# Side-chain requirements of a minibinder against a Paracoccaceae protein tyrosine phosphatase

A loop tryptophan was the most distinctive residue of the site examined here, on a protein tyrosine phosphatase from unclassified Paracoccaceae. The target sequence may represent a single domain of that enzyme. A 66-residue minibinder was mutated one position at a time, and each variant was compared with the template, the best design up to that point. All structures were predicted, and the binding outcomes came from scoring those models rather than from measurement.

Target sequence: MGEAAAMRGIGQRLSDWKAQYNVVPVCPRTEARAQIYVNWFDHGFARQRWTNADVVAPGVIRSNHPTRARLEVLAAAGLNSVLSLRGAKPTAHYHLEVKACRELGLAFVPVGLSDRRAPRPEHFRMLIGAFHSIEKPFLMHCKAGADRAGLAAAIYLIEIEGRPFAEARGMLSARYGHLRRSKAGILDAVLDAYGHRLALGPISVLDWAETEYDPQAITGQFKARRRFRQREEAPGGVPAMH

Starting binder: MKKYTKEELKKIQEELKEKAKELYPEAFKKGSVFYVIALMSADKEYREKSIILLRYWFNNKKFDLI

The two are predicted to dock like this:
Amino acid sequence: MGEAAAMRGIGQRLSDWKAQYNVVPVCPRTEARAQIYVNWFDHGFARQRWTNADVVAPGVIRSNHPTRARLEVLAAAGLNSVLSLRGAKPTAHYHLEVKACRELGLAFVPVGLSDRRAPRPEHFRMLIGAFHSIEKPFLMHCKAGADRAGLAAAIYLIEIEGRPFAEARGMLSARYGHLRRSKAGILDAVLDAYGHRLALGPISVLDWAETEYDPQAITGQFKARRRFRQREEAPGGVPAMH
Amino acid sequence: MKKYTKEELKKIQEELKEKAKELYPEAFKKGSVFYVIALMSADKEYREKSIILLRYWFNNKKFDLI
Repeated sequence: MGEAAAMRGIGQRLSDWKAQYNVVPVCPRTEARAQIYVNWFDHGFARQRWTNADVVAPGVIRSNHPTRARLEVLAAAGLNSVLSLRGAKPTAHYHLEVKACRELGLAFVPVGLSDRRAPRPEHFRMLIGAFHSIEKPFLMHCKAGADRAGLAAAIYLIEIEGRPFAEARGMLSARYGHLRRSKAGILDAVLDAYGHRLALGPISVLDWAETEYDPQAITGQFKARRRFRQREEAPGGVPAMH
Repeated sequence: MKKYTKEELKKIQEELKEKAKELYPEAFKKGSVFYVIALMSADKEYREKSIILLRYWFNNKKFDLI
């Protein structure tokens, strides 16, 4: 069977712990256990930050998209609210999360962001407005917990907690699996543009977003830097198109 | 809701810390104690103890070791 063959490459030292989940999937329950086994094992090298959970501030945590079981534990511990940076979408993951939050007594606040595009000024207004109104303790999350959660956590620390930019900047970093050199680096470009402006004089994130923020200019500069880097990394070749 | 003494919380914290170090050594070494505790909350054996520590954290707004 493919599962037994796949497990041989992981090493014997995990075998005793894994035995309780290494079951033949003959019914929905054993299929669920087998799936748990594969999911946890398949992510062993990334397990440091697989939930991608961390404390952002008193009463504020961040993570990847939470399972129902995780929400149950957090609710039992006293969590009041969930802020989903995946937004309100007509998808199974959204509907299941809304259902879970309702059943667990958790307030659910959807504020959709992109991990591949600069937010519009409206997105900042919605996000910061949500931060002001949401009942703590709350969890903010996206899909992987790396990009959108990192940007949102940085903004929370700056705008709501009044923390120094340098401290807040660490929320969008490789420690959470965010890759600055990827297309998600547009979020770094946005956050750094605010930081550069802040160095010239005080301005809130929201005021900056609604007045001076130019997402088209930031996007253009970001794409130009990536094209230049690709040209430098392609010896003797034609620069990448687009 | 039962209040736990700092000594009781410290004992629970050390137990979960040792188990997290054993089960998830790379995550423990690099990560926050609280996300490791949250991971262990899915395990029936450690669920209640994880909830106790998470509740302390939520109520007292402290994230340091007890």

In the starting model, binder helix 4 lay against the target helix bearing Glu72, Val73, Ala76 and Ala77. Binder Phe34, Trp57 and Phe63 gathered around Val55 on a target strand, and binder Ser41 formed a hydrogen bond with target Arg70. Mutation names below always refer to the binder.

## Helix 4 and the binder loops

Predicted binding was weaker with p.Ser32Asn. The original serine, in the loop before helix 3, only grazed target Asp54, and the variant could not be placed reliably on the target. So faint a contact did not explain the loss, although the larger amide may have fitted the loop less well.

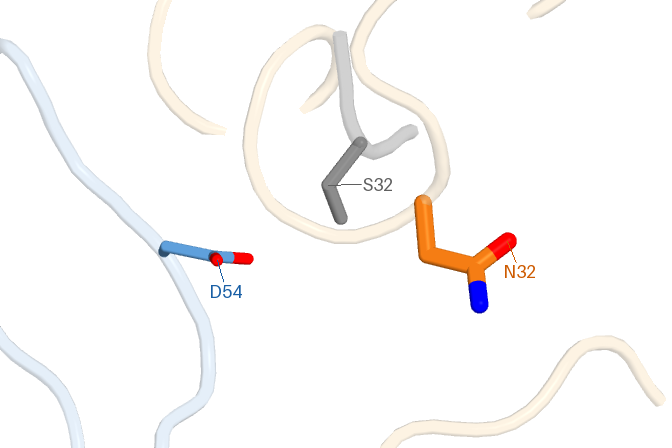
Close-up of p.Ser32Asn beside target Asp54, with the old side chain in gray, the new one in orange and target residues in blue. Only one of the repeated predictions is pictured each time, with dashes for its possible hydrogen bonds; a bond that most other predictions lack is treated as absent in the text.

The p.Arg47Pro variant was inferior by the score. Binder Arg47, in helix 4, had formed a salt bridge with target Glu72 and rested against target Val73. No dependable binding mode emerged with proline, which has neither the charge nor the reach of arginine and can also distort a helix.

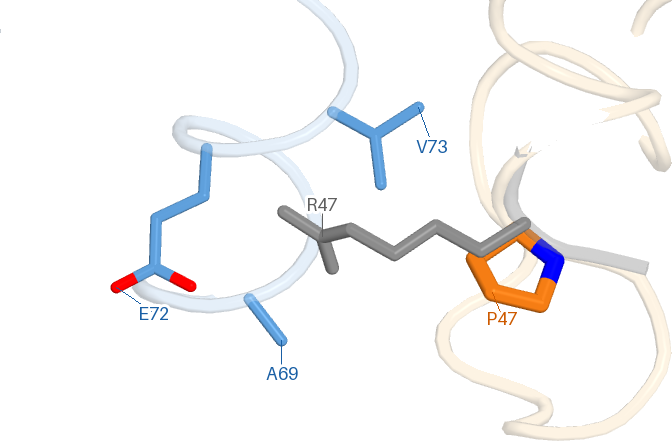
The p.Arg47Pro mutation is shown with target Ala69, Glu72 and Val73.

In the C-terminal loop, p.Phe63Val was predicted to destabilize the complex. The phenylalanine ring had lain against target Val55, whereas the position of the variant was uncertain. Valine is also hydrophobic, but was probably too short to cover the same surface.

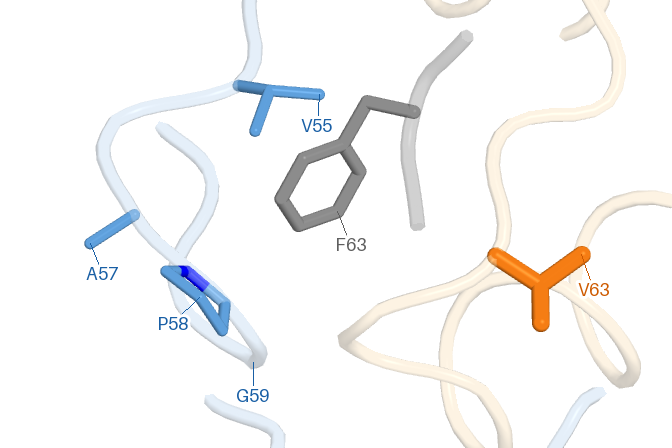
The p.Phe63Val variant, laid onto the template's pose, is shown with target Val55, Ala57, Pro58 and Gly59.

With p.Ile51Met, predicted binding was much weaker. From helix 4, the isoleucine had fitted against the compact nonpolar patch of target Val73, Ala76 and Ala77. Methionine gave no trustworthy model of the complex. Hydrophobicity alone thus appeared insufficient, and the patch may have suited a branched side chain better than a long, flexible one.

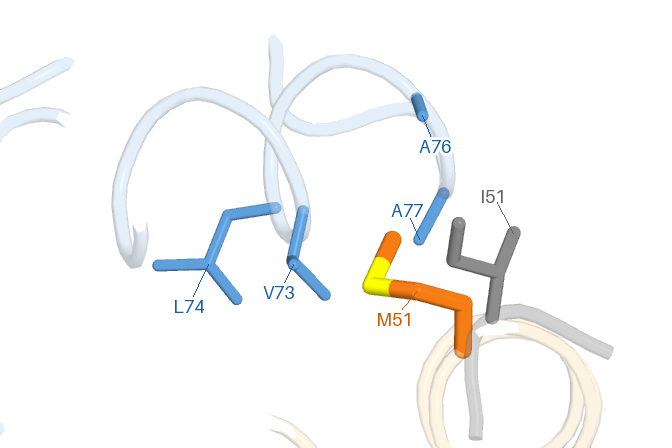
The p.Ile51Met variant is overlaid on the template's pose beside target Val73, Leu74, Ala76 and Ala77.

## Helices 2 to 4 and their target neighbours

The helix 2 mutation p.Lys30Tyr was markedly inferior by the score. The lysine had made only marginal contact with target Arg175, and the tyrosine variant did not settle into a credible arrangement. A rigid ring may have been hard to accommodate, but the contacts did not account for so large an effect.

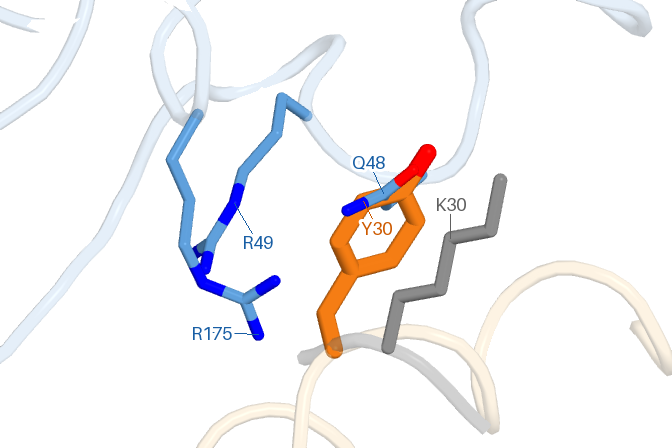
The p.Lys30Tyr variant is superposed on the template's pose near target Gln48, Arg49 and Arg175.

Introducing p.Ala42Ser into helix 3 gave weaker predicted binding. The alanine had no persistent contact with the target, and the variant's placement was unreliable. Any cause was probably indirect, such as a poorer fit of a more polar residue at this point in the helix.

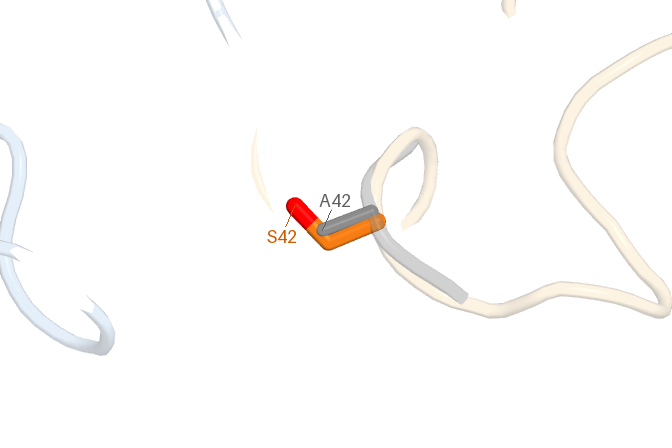
Close-up of p.Ala42Ser, with no target residue near enough to be drawn.

The p.Phe58Ala mutation was predicted to destabilize the complex severely. This helix 4 ring had been seated among target Ala77, Gly78, Leu79 and Pro137, where the target helix gave way to a loop. With only a methyl group remaining, no convincing complex was modelled, consistent with the loss of a hydrophobic anchor.

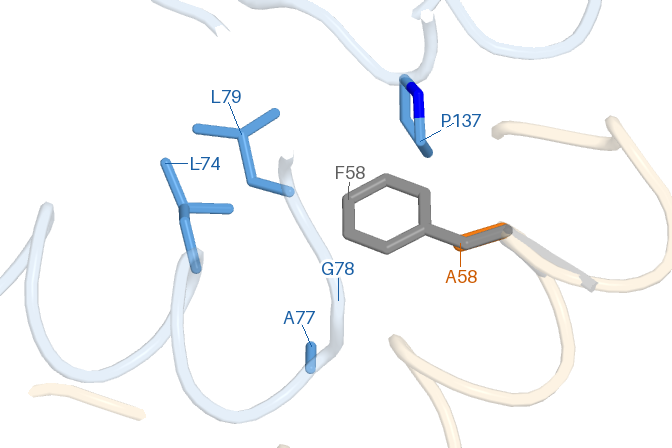
The p.Phe58Ala variant, placed on the template's pose, is shown with target Leu74, Ala77, Gly78, Leu79 and Pro137.

Predicted binding was weaker for p.Arg47His, and the binder's orientation was poorly defined. Histidine is shorter than arginine and mostly uncharged at neutral pH. It was therefore unlikely to reproduce both the salt bridge to target Glu72 and the contact with target Val73.

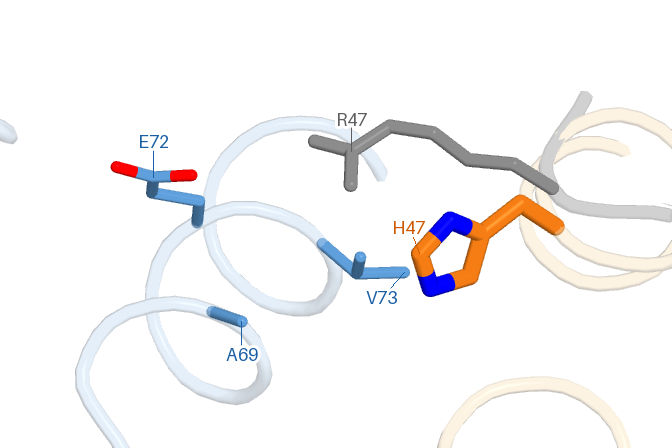
Close-up of p.Arg47His opposite target Ala69, Glu72 and Val73.

A charge reversal in helix 2, p.Glu26Lys, proved inferior by the score. The glutamate had no lasting target partner, and the lysine variant could not be positioned with confidence. Added positive charge might have been unfavourable near this arginine-rich surface, but no contact established that.

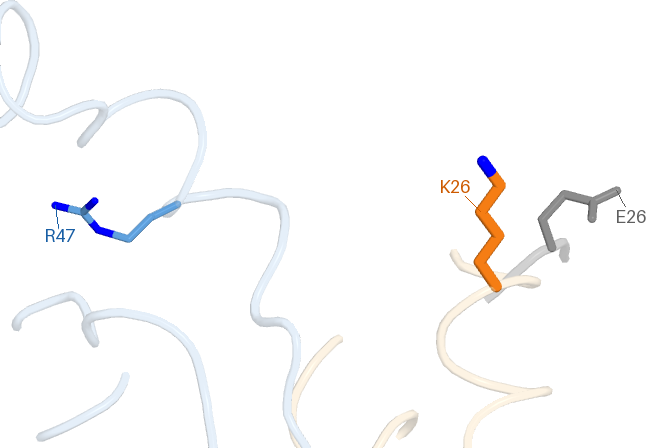
The p.Glu26Lys mutation is shown with target Arg47.

For p.Arg47Met, predicted binding was far weaker, again without a reliable binding mode. Methionine offered a long nonpolar chain that could in principle have met target Val73, but no charge for target Glu72. Together with the proline and histidine results, this suggested that a long, positively charged side chain mattered here in the starting design.

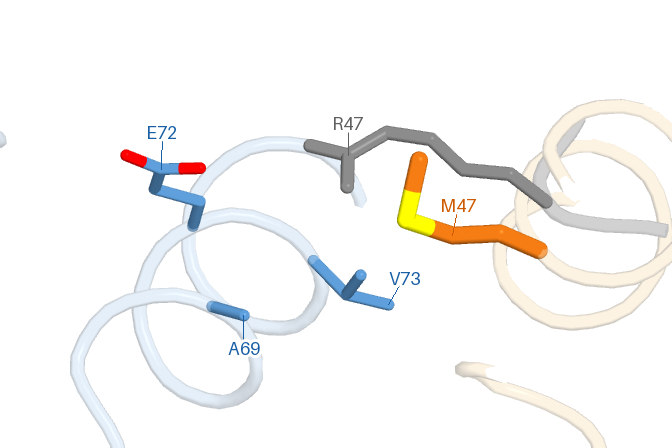
The p.Arg47Met variant is laid onto the template's pose alongside target Ala69, Glu72 and Val73.

The helix 2 variant p.Pro25Lys was about equivalent to the template by the score. Neither proline nor lysine engaged the target consistently, which probably explained the tolerance of so different a side chain. The mutation was not retained, and the starting design remained the template.

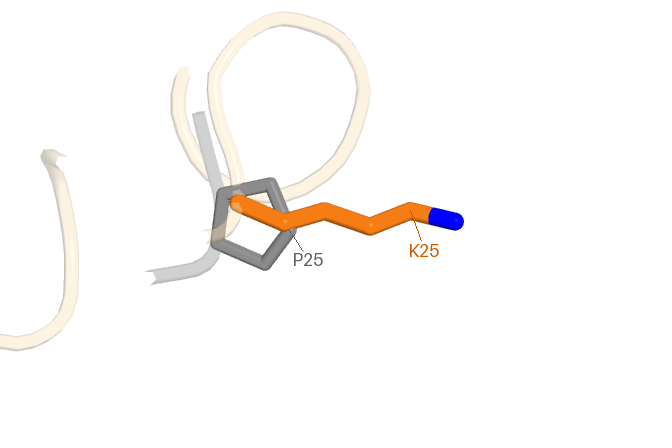
Close-up of p.Pro25Lys, with the old binder laid onto the new pose and no target residue within drawing range.

## Helix 3 and the target surface around Ala53 and Arg70

The p.Ala38Ile mutation was predicted to stabilize the complex greatly. The alanine, in helix 3, had scarcely reached target Arg70, whereas isoleucine packed against target Thr51, Ala53 and Arg70. The larger branched side chain apparently filled a gap lined by the nonpolar portions of these residues. This variant became the template.

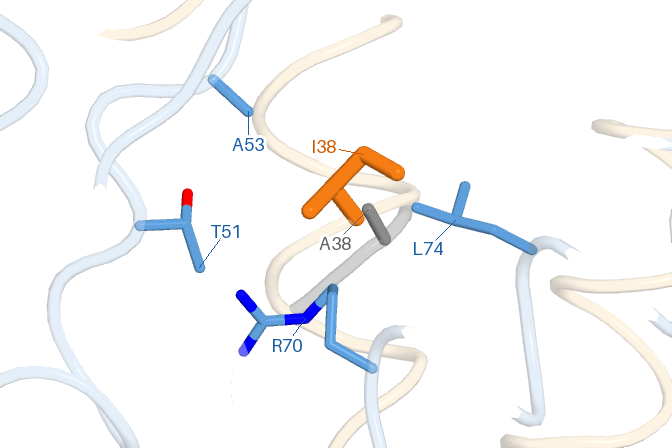
Close-up of p.Ala38Ile among target Thr51, Ala53, Arg70 and Leu74.

On this template, p.Phe34Tyr gave much weaker predicted binding. The helix 3 phenylalanine now contacted target Ala53, Asp54, Val55 and Ile61. Tyrosine kept the contacts with Asp54, Val55 and Ile61 but lost Ala53, and a new contact between binder Phe63 and target Ala57 did not compensate. The added hydroxyl may have displaced the ring or been buried without a partner in this largely nonpolar site. Phenylalanine was kept.

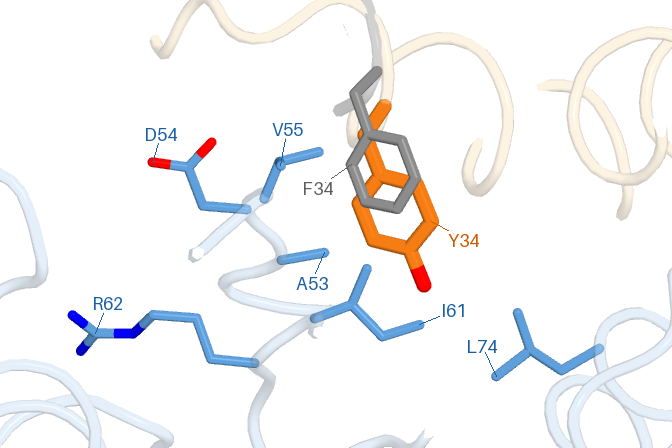
The p.Phe34Tyr mutation is shown with target Ala53, Asp54, Val55, Ile61, Arg62 and Leu74.

At the adjacent helix 3 position, p.Tyr35Gly was superior by the score. Tyrosine had packed against target Ala53, while glycine only brushed target Thr51 and Ala53, and binder Ile38 also lost its Ala53 contact. New interactions appeared elsewhere, however. Binder Leu23 formed a backbone hydrogen bond with target Arg49, binder Tyr24 leaned on the same arginine, and binder Ala27 met target Trp50. Removing the bulky ring plausibly let helix 2 and the end of helix 1 approach this part of the target. The mutation was carried forward with p.Ala38Ile.

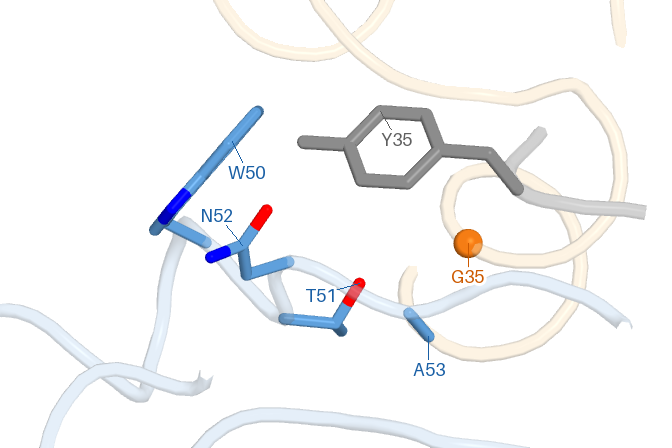
Close-up of p.Tyr35Gly next to target Trp50, Thr51, Asn52 and Ala53.

The p.Ala42Glu variant showed weaker predicted binding than the doubly mutated template. Alanine had made no regular contact, whereas glutamate lay against target Arg70 and formed a salt bridge with it. These gains did not explain the outcome. Both serine and glutamate were larger and more polar than alanine, so the position may have preferred a small nonpolar residue. The mutation was discarded.

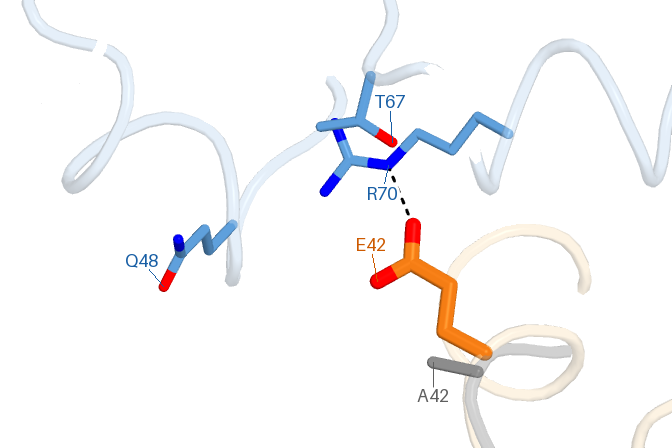
The p.Ala42Glu mutation is shown with target Gln48, Thr67 and Arg70.

## The complete interface

The best design overall was p.Tyr35Gly/p.Ala38Ile. Its predicted binding was much stronger than that of the starting binder, and its interface was modelled with confidence.

Final binder: MKKYTKEELKKIQEELKEKAKELYPEAFKKGSVFGVIILMSADKEYREKSIILLRYWFNNKKFDLI

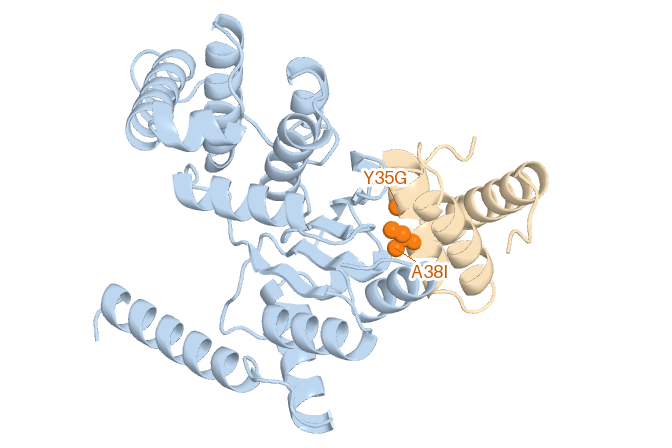
The whole final complex is shown with the target in pale blue, the binder in pale orange and the side chains that differ from the start as orange spheres.

The predictions favoured closely fitted nonpolar side chains at the core of the interface. On helix 4, Phe58 supplied a large ring against target Ile61, Leu74, Ala77, Gly78, Leu79 and Pro137, and Ile51 a branched chain against target Ala76 and Ala77. Binder Phe34 and Phe63 covered target Val55 and its neighbours, while Ile38 filled the space by target Thr51 and Arg70. Glycine was preferred to tyrosine at binder position 35, and in the final model binder Ala27, Lys30 and Leu39 all contacted target Trp50.

Hydrogen bonds linked binder Leu23 to target Arg49, and binder Ser32 and Arg55 to the backbones of target Ala53 and Ala76, respectively. Arginine was favoured at binder position 47, although its replacements were tested only in the starting design, and the final model retained its contact with target Val73 without the Glu72 salt bridge.

The predictions disfavoured shrinking binder Phe58 or Phe63, adding a hydroxyl to Phe34, and exchanging Ile51 for methionine. They also argued against lysine at binder position 26, tyrosine at 30, asparagine at 32, and serine or glutamate at 42, even where a new salt bridge formed.